# Tuning a nanobody against a phage XkdN-like protein

The surface this nanobody covers is a mostly helical face of a phage XkdN-like protein from Clostridiaceae, along with neighboring strands and loops. It mixes acidic and basic side chains with a few hydrophobic ones.

Target sequence: MSKGKKLTLDDFRKKALQREKAKKLFTFIDVDGFGEIRFERPTDNEILRYMNECARAVKVDEKGNVTEQDLSITFEASKELVYVCCPFLQDRELREELDIKDPLDVVSKIFGINGTIEIASQIVEEFEGGKLTEQVVEDVKN

Starting nanobody: EVQLVESGGGVVQPGGSLRLSCVASRIDYGIPAMAWYRQTPGNQRDWLATISYSGIILYADSVKGRFTVSRDNAKNTVYLQMNSLRPEDTALYYCRDSSHDYWGQGTLVTVSS

The predicted pose of the binder on its target:
Amino acid sequence: MSKGKKLTLDDFRKKALQREKAKKLFTFIDVDGFGEIRFERPTDNEILRYMNECARAVKVDEKGNVTEQDLSITFEASKELVYVCCPFLQDRELREELDIKDPLDVVSKIFGINGTIEIASQIVEEFEGGKLTEQVVEDVKN
Amino acid sequence: EVQLVESGGGVVQPGGSLRLSCVASRIDYGIPAMAWYRQTPGNQRDWLATISYSGIILYADSVKGRFTVSRDNAKNTVYLQMNSLRPEDTALYYCRDSSHDYWGQGTLVTVSS
């Protein structure tokens, strides 16, 4: 029983190892018109880059009110996260069949602007459960 | 409105190197993703490389290992370092802002002896 118990180093080490083993390596996200698509866990760098870009897309005043939003920044960061997490989108034959040259354009061609932003938000929720990222995405949508 | 200006083109011998620059103006946040393309007469523009603000870098197979893209976000500038140039690299080189599908006017690279 761990509730109310002070954690020993041995207990902490065991819990840390269990948490590492329990990390989800991939998930399925239901995308309208496609069903469930497989997404792989982003690296810490990839998710932090996405979070930093989403934060950069919004400016606030001294009271915390959003004064400026640049959805193009959010959209581009979303394309990047969705692309790196989805091997299906990285397929060269798919890109060629769609007559798309730049690989990142495949994401928006298939999912559109809003779909891409929503999928990126779901990726973060599935792998990190990040309330900060959800708050930044909600502020941009508002 | 974003304006894109390419520079650095010129005439170079086979095996030589050139560094292209693309400067973006009228942008407060920096460009999220920039790409390099090239075009020969009678053909569609070919994608070469993409570099995002966050650091994703993608290359076409035809230039991987010879071309390197980089960016300086403080200057809103993207670079294309082209090494080991070949006559088939002769083309008009463009940069593109993928957020707004804006293109520069291009800079000409000629690889000939």

All structures and binding outcomes here are computed predictions, not measurements. Numbering runs sequentially along each chain rather than following an antibody scheme. Each design changes the best binder so far and is compared with it.

## Design 1: Ser54Arg, Gly55Ser

What is modeled here is Ser54Arg with Gly55Ser in CDR2, and the pair appears to impair binding severely. Binder Ser54 originally hydrogen-bonds to target Glu80 and Arg49, while Gly55 only grazes Arg49. The variant has no reliable placement. A bulky cation beside target Arg49 may be unwelcome, but neither change is isolated.

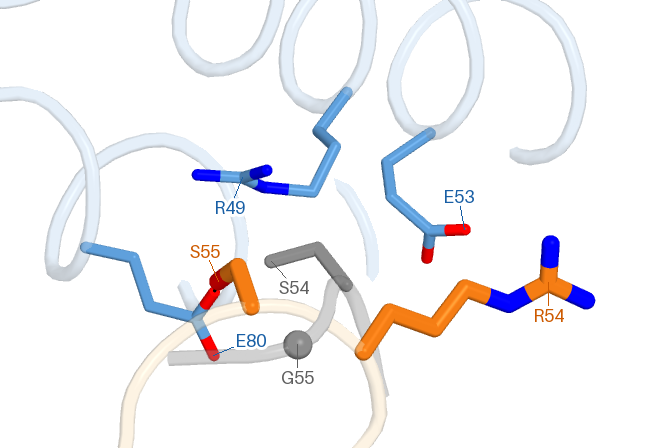
Ser54Arg and Gly55Ser near target Arg49, Glu53 and Glu80, with old side chains gray, new ones orange and target residues blue. In every panel, a dashed line is a polar contact in that particular model; the text counts only contacts that most of the models share.

## Design 2: Tyr29Pro, Ser54Glu, Arg96Leu

Bearing Tyr29Pro, Ser54Glu and Arg96Leu, the binder is predicted to bind far less strongly. Beforehand, its CDR1 Tyr29 rests against target Lys59, Asp70 and Ile73, and its CDR3 Arg96 pairs with target Asp105. No trustworthy complex emerges afterward. Losing either interaction could matter, as could placing an acid beside target Glu80.

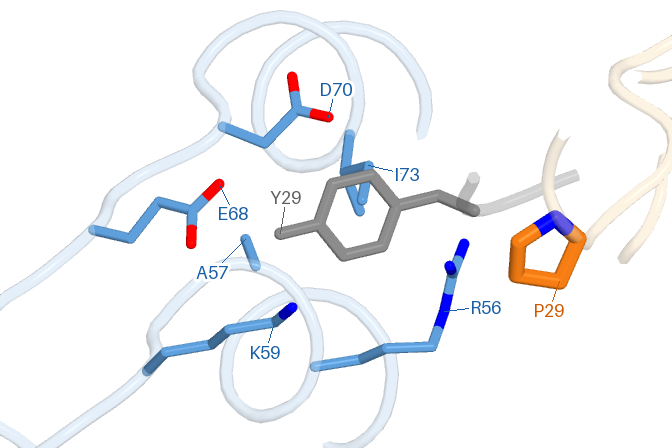
Tyr29Pro with target Arg56, Lys59, Asp70 and Ile73.

## Design 3: Tyr29Phe, Ser54Thr, Ile56Asn

Tyr29Phe, Ser54Thr and Ile56Asn: likely a much poorer binder than the start, by prediction. The first two are conservative, while the third makes a hydrophobic CDR2 side chain lying against target Glu80 polar. Without a dependable pose, the cause stays unclear, and the starting design stands.

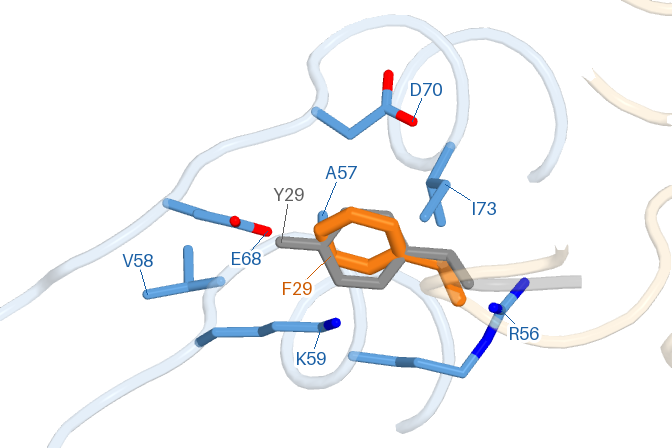
Tyr29Phe with target Arg56, Lys59, Glu68, Asp70 and Ile73.

## Design 4: Tyr53Arg

Quick pass on Tyr53Arg: it seems to help predicted binding. The CDR2 tyrosine lies against target Glu53 and Arg56, whereas arginine forms salt bridges to target Glu53 and Glu76, suggesting that positive charge suits this spot. Binder Ala33 also gains a backbone hydrogen bond to target Glu76, and binder Arg96 a bridge to Asp102, though binder Tyr29 loses its bond to Arg56. The change is kept.

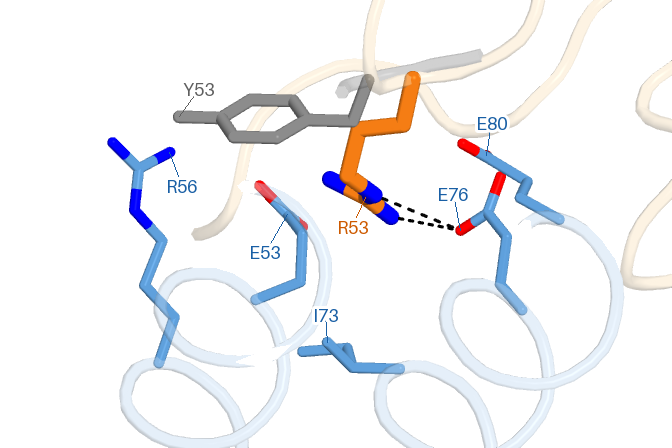
Tyr53Arg with target Glu53, Arg56 and Glu76.

## Design 5: Gly30Ile, Ser54Gly

So, Gly30Ile with Ser54Gly versus the best design so far: they are predicted to bind about the same. The new isoleucine reaches target Arg56, while the glycine gives up target Arg49 but holds Glu80 through a backbone hydrogen bond. Binder Arg53 loses its bridge to target Glu76. Gains and losses may cancel, and neither change is kept.

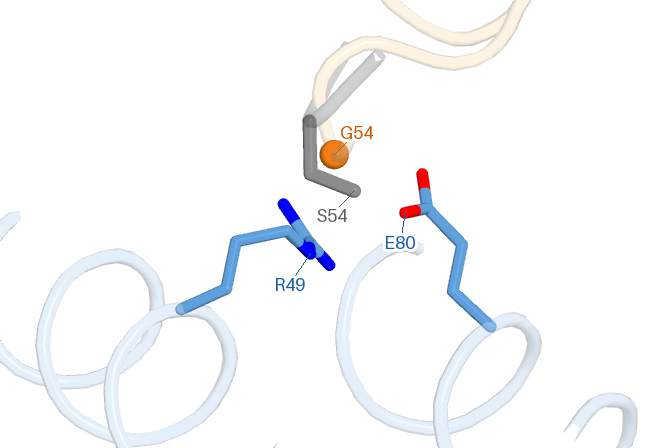
Ser54Gly with target Arg49 and Glu80.

## Design 6: Ser98Lys

The Ser98Lys variant is predicted to engage the target far less strongly than the best design so far. The CDR3 serine hydrogen-bonds to target Asp102, so lysine looks like a natural partner. Yet the variant finds no convincing binding position, a result the contacts do not explain.

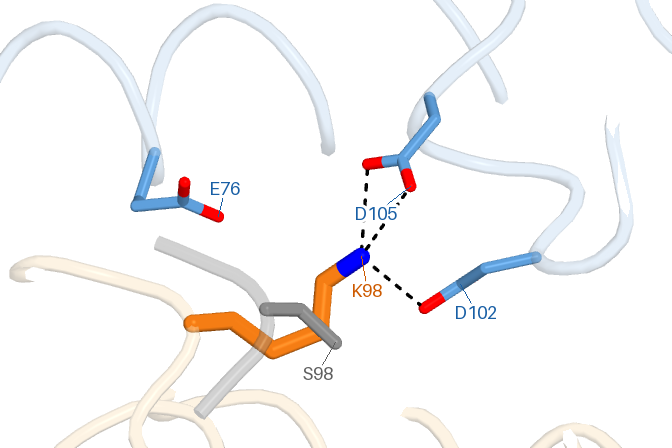
Ser98Lys with target Glu76, Asp102 and Asp105.

## Design 7: Ser54Gly, Leu58Phe, Ser99Gly

Modeled here are Ser54Gly, Leu58Phe and Ser99Gly, which appear to leave binding about unchanged. In CDR2, Gly54 again keeps target Glu80 but drops Arg49, and Phe58 covers target Tyr83 and Pro103 but misses Leu104. Binder position 99 makes only glancing contact either way. New contacts from binder Tyr29 and Arg45 may compensate. Nothing is carried forward.

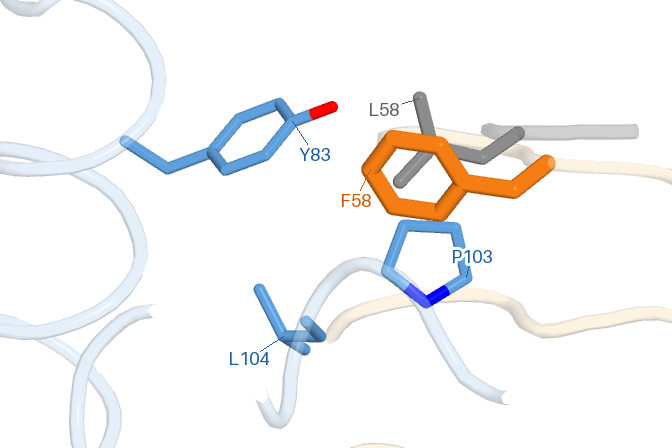
Leu58Phe with target Tyr83, Pro103 and Leu104.

## Design 8: Arg96Gly

Bearing Arg96Gly, the binder is expected to bind much more weakly. The arginine bridges both target Asp102 and Asp105, and with glycine no credible complex forms. Lost charge pairing is a likely reason, although glycine may also loosen the base of CDR3. Arginine stays.

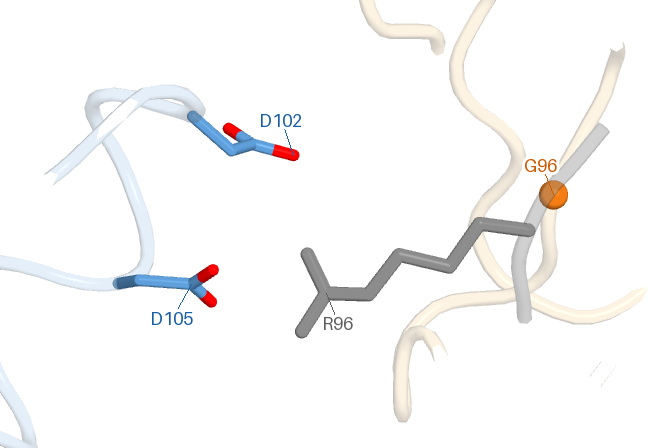
Arg96Gly with target Asp102 and Asp105.

## Design 9: Ile56Leu

Ile56Leu in the binder: predicted to be better than the best design so far. Both isomers sit against target Glu80 and Val84, and the only new contact is binder Ser99 settling onto target Glu76. Leucine's shape may fit the helix better, but the contacts say little about why. Leucine joins Arg53 in the binder.

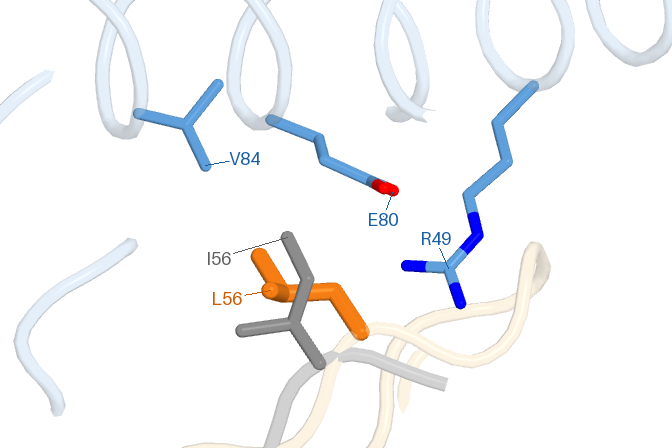
Ile56Leu with target Arg49, Glu80 and Val84.

## Design 10: Thr50Ser, Leu56Ile

A quick look at Thr50Ser with Leu56Ile: the pair seems to hurt modeled binding. In CDR2, serine keeps threonine's hydrogen bond to target Asp102 but leans on Leu104 instead. Isoleucine retains only target Val84, and binder Ser99 loses its packing against target Glu76. Undoing the previous gain plausibly contributes, and both changes are dropped.

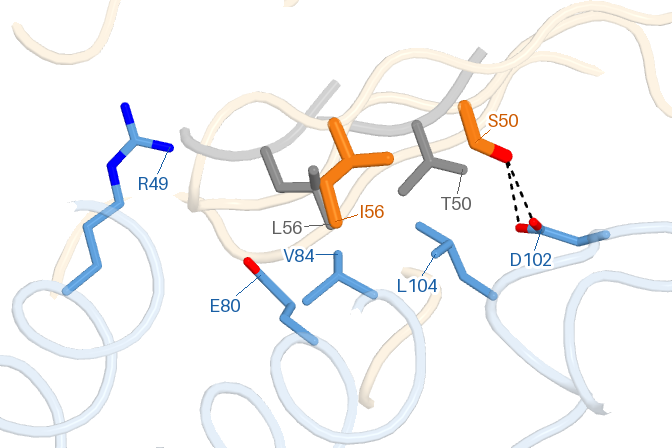
Thr50Ser and Leu56Ile with target Glu80, Val84, Asp102 and Leu104.

## Design 11: Pro32Leu, Leu58Phe

So, Pro32Leu with Leu58Phe versus the best design so far: computed binding is about equal. The CDR1 proline merely brushes target Glu76, whereas leucine covers Ser72, Ile73 and Glu76. Binder Phe58 keeps the same three partners as Leu58. However, binder Ala33 and Arg53 lose their polar links to target Glu76, perhaps offsetting the added packing. Neither change is adopted.

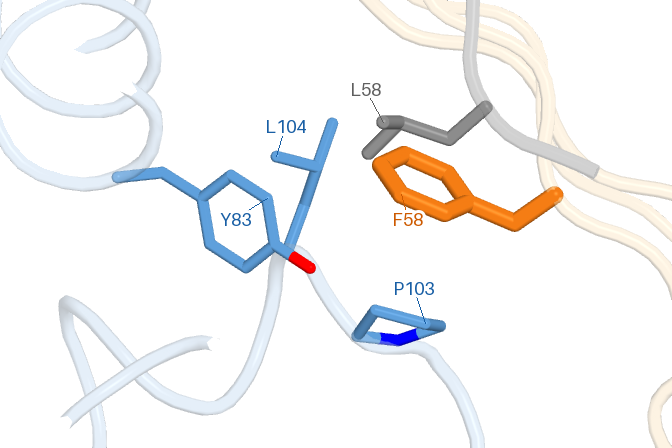
Leu58Phe beside target Tyr83, Pro103 and Leu104.

## Design 12: Ser52Thr, Ile57Thr, Ser99Gly

The Ser52Thr, Ile57Thr and Ser99Gly variant is modeled to engage the target about as strongly as the best design so far. Binder Thr52 preserves a hydrogen bond to target Glu80 and adds packing, while position 57 has no lasting contact before or after. The glycine gives up target Glu76, apparently at little cost in this combination. The set is not kept.

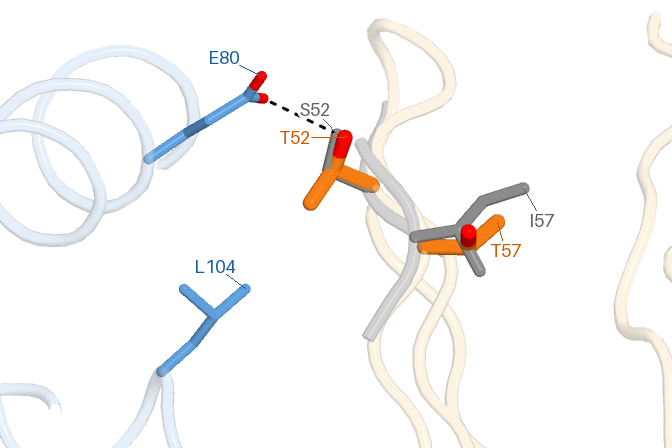
Ser52Thr and Ile57Thr with target Glu80 and Leu104.

## Design 13: Tyr29Arg, Pro32Leu, Ala33Thr

This model carries Tyr29Arg, Pro32Leu and Ala33Thr in CDR1, and they appear to enhance binding. Of the tyrosine's partners, arginine retains only target Asp70. Leucine again covers target Ser72, Ile73 and Glu76, and threonine hydrogen-bonds to Glu76 in place of alanine's backbone bond. Adding packing while keeping that link may distinguish this from design 11, though no single change can be credited. All three are kept.

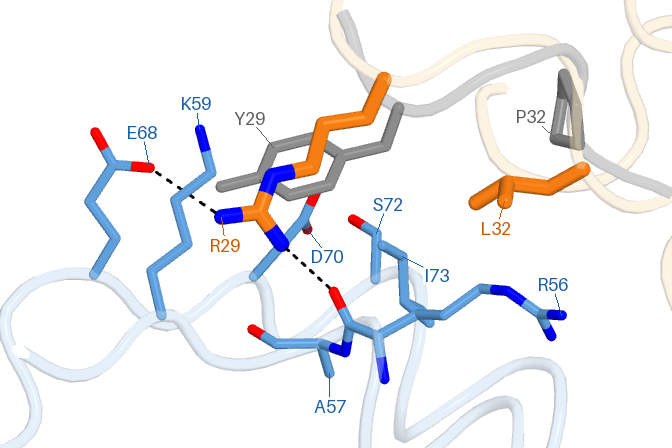
Tyr29Arg and Pro32Leu with target Glu68, Asp70, Ser72 and Ile73.

## Design 14: Gly30Ile, Met34Val, Leu58Phe

Bearing Gly30Ile, Met34Val and Leu58Phe, the binder is predicted to bind far less strongly. Neither CDR1 position has a stable target contact, and the phenylalanine keeps leucine's partners. Elsewhere, binder Arg29, Gln44 and Leu56 lose target Asp70, Lys101 and Leu104, respectively. Met34 usually points into a nanobody's core, so altered loop support is one possible cause. The set is discarded.

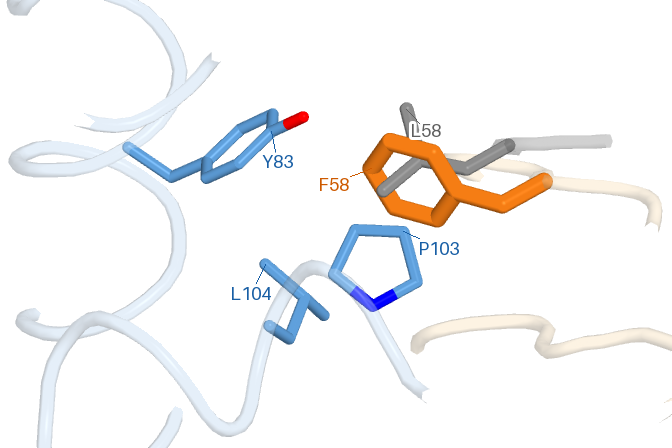
Leu58Phe near target Tyr83, Pro103 and Leu104.

## Design 15: Leu58Phe, Ser98Lys

Leu58Phe with Ser98Lys: likely a better binder than the best design so far, the prediction says. Phenylalanine again lies against target Tyr83, Pro103 and Leu104. The serine by now only skims target Asp102, while lysine bridges both Asp102 and Asp105, with binder Arg96 releasing the latter. Ser98Lys alone fares very badly in design 6, so its effect apparently depends on Phe58, the intervening changes, or both. The pair is kept.

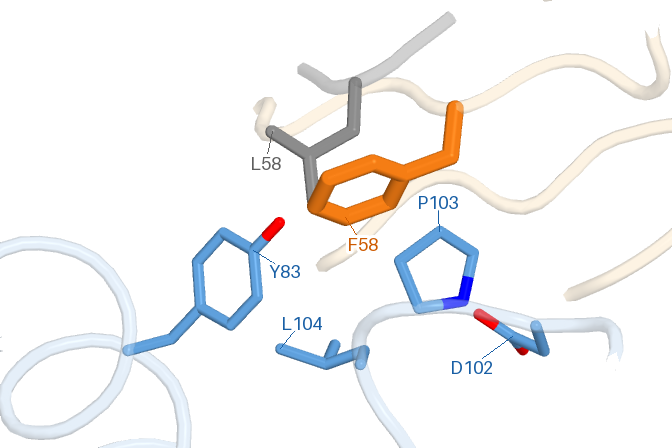
Leu58Phe with target Tyr83, Asp102, Pro103 and Leu104.

## Design 16: Leu32Ser, Arg53Lys

Quick pass on Leu32Ser with Arg53Lys: they seem to hurt predicted binding. Serine trades leucine's broad packing for a hydrogen bond to target Arg56. Lysine preserves the salt bridge to target Glu53 but loses a backbone bond to Glu80. Binder Thr33 and Ser99 also stop hydrogen-bonding to target Glu76, and new CDR1 salt bridges apparently cannot compensate. Both changes are dropped.

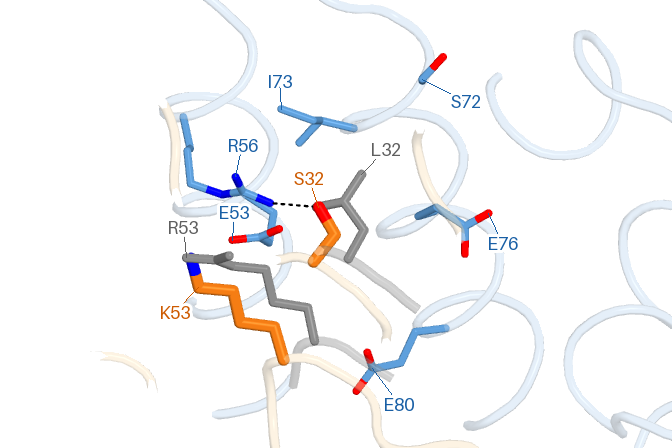
Arg53Lys and Leu32Ser with target Glu53, Arg56, Ile73 and Glu76.

## Design 17: Arg53Met

So, Arg53Met versus the best design so far: the variant is predicted to bind more weakly. Methionine fits against target Glu53, Glu76 and Ala77 and avoids a like charge beside Arg56, but forfeits the Glu53 salt bridge. That suggests charge pairing is worth more here than extra packing.

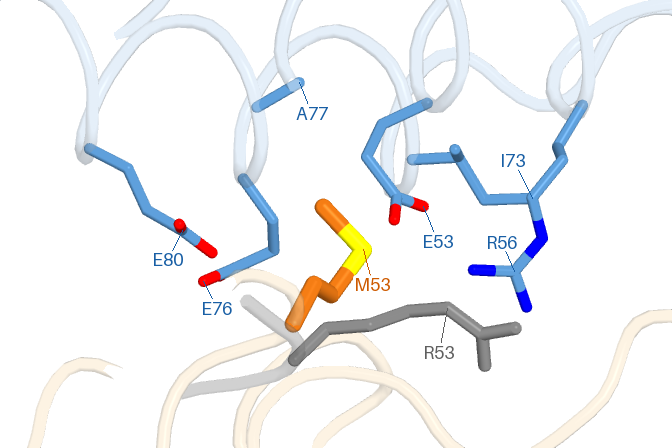
Arg53Met with target Glu53, Arg56, Glu76 and Ala77.

## The resulting nanobody

Design 15 is the overall best, predicted to bind far better than the start and with a confidently modeled interface. It carries Tyr29Arg, Pro32Leu, Ala33Thr, Tyr53Arg, Ile56Leu, Leu58Phe and Ser98Lys.

Final sequence: EVQLVESGGGVVQPGGSLRLSCVASRIDRGILTMAWYRQTPGNQRDWLATISRSGLIFYADSVKGRFTVSRDNAKNTVYLQMNSLRPEDTALYYCRDKSHDYWGQGTLVTVSS

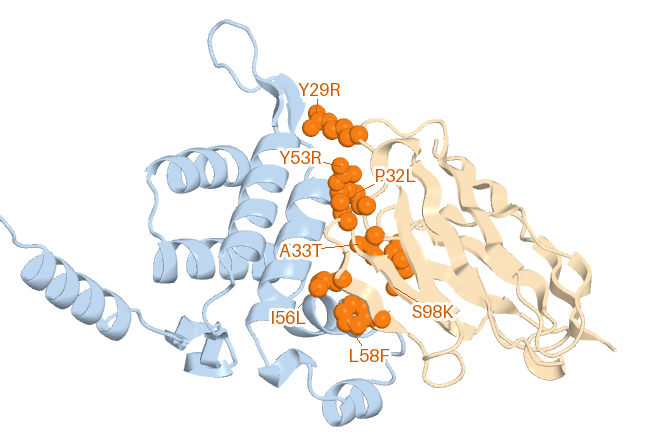
The final complex, with the target pale blue, the binder pale orange and side chains that differ from the start as orange spheres.

## What this target wants

The predictions favor positive side chains facing the target's acids: binder Arg53 at target Glu53, and binder Arg96 or, in the final context, Lys98 at target Asp102 and Asp105. Binder Arg29 also pairs with target Glu68. Small hydroxyl residues supply hydrogen bonds, with binder Thr33 meeting target Glu76, Ser52 and Ser54 meeting Glu80, and Thr50 meeting Asp102.

Hydrophobic packing completes the interface. The best model places binder Leu32 over target Ile73, Leu56 against Val84, and framework Trp47 against Pro103. At binder position 58, either leucine or phenylalanine covers target Tyr83 and Pro103.

The predictions argue against removing the charge at binder positions 53 and 96. Less certainly, since these changes come in groups, they disfavor enlarging Ser54, shrinking Leu32 or replacing Met34. Avoid judging a change by charge alone, because the same lysine appears in both a far poorer design and the best one.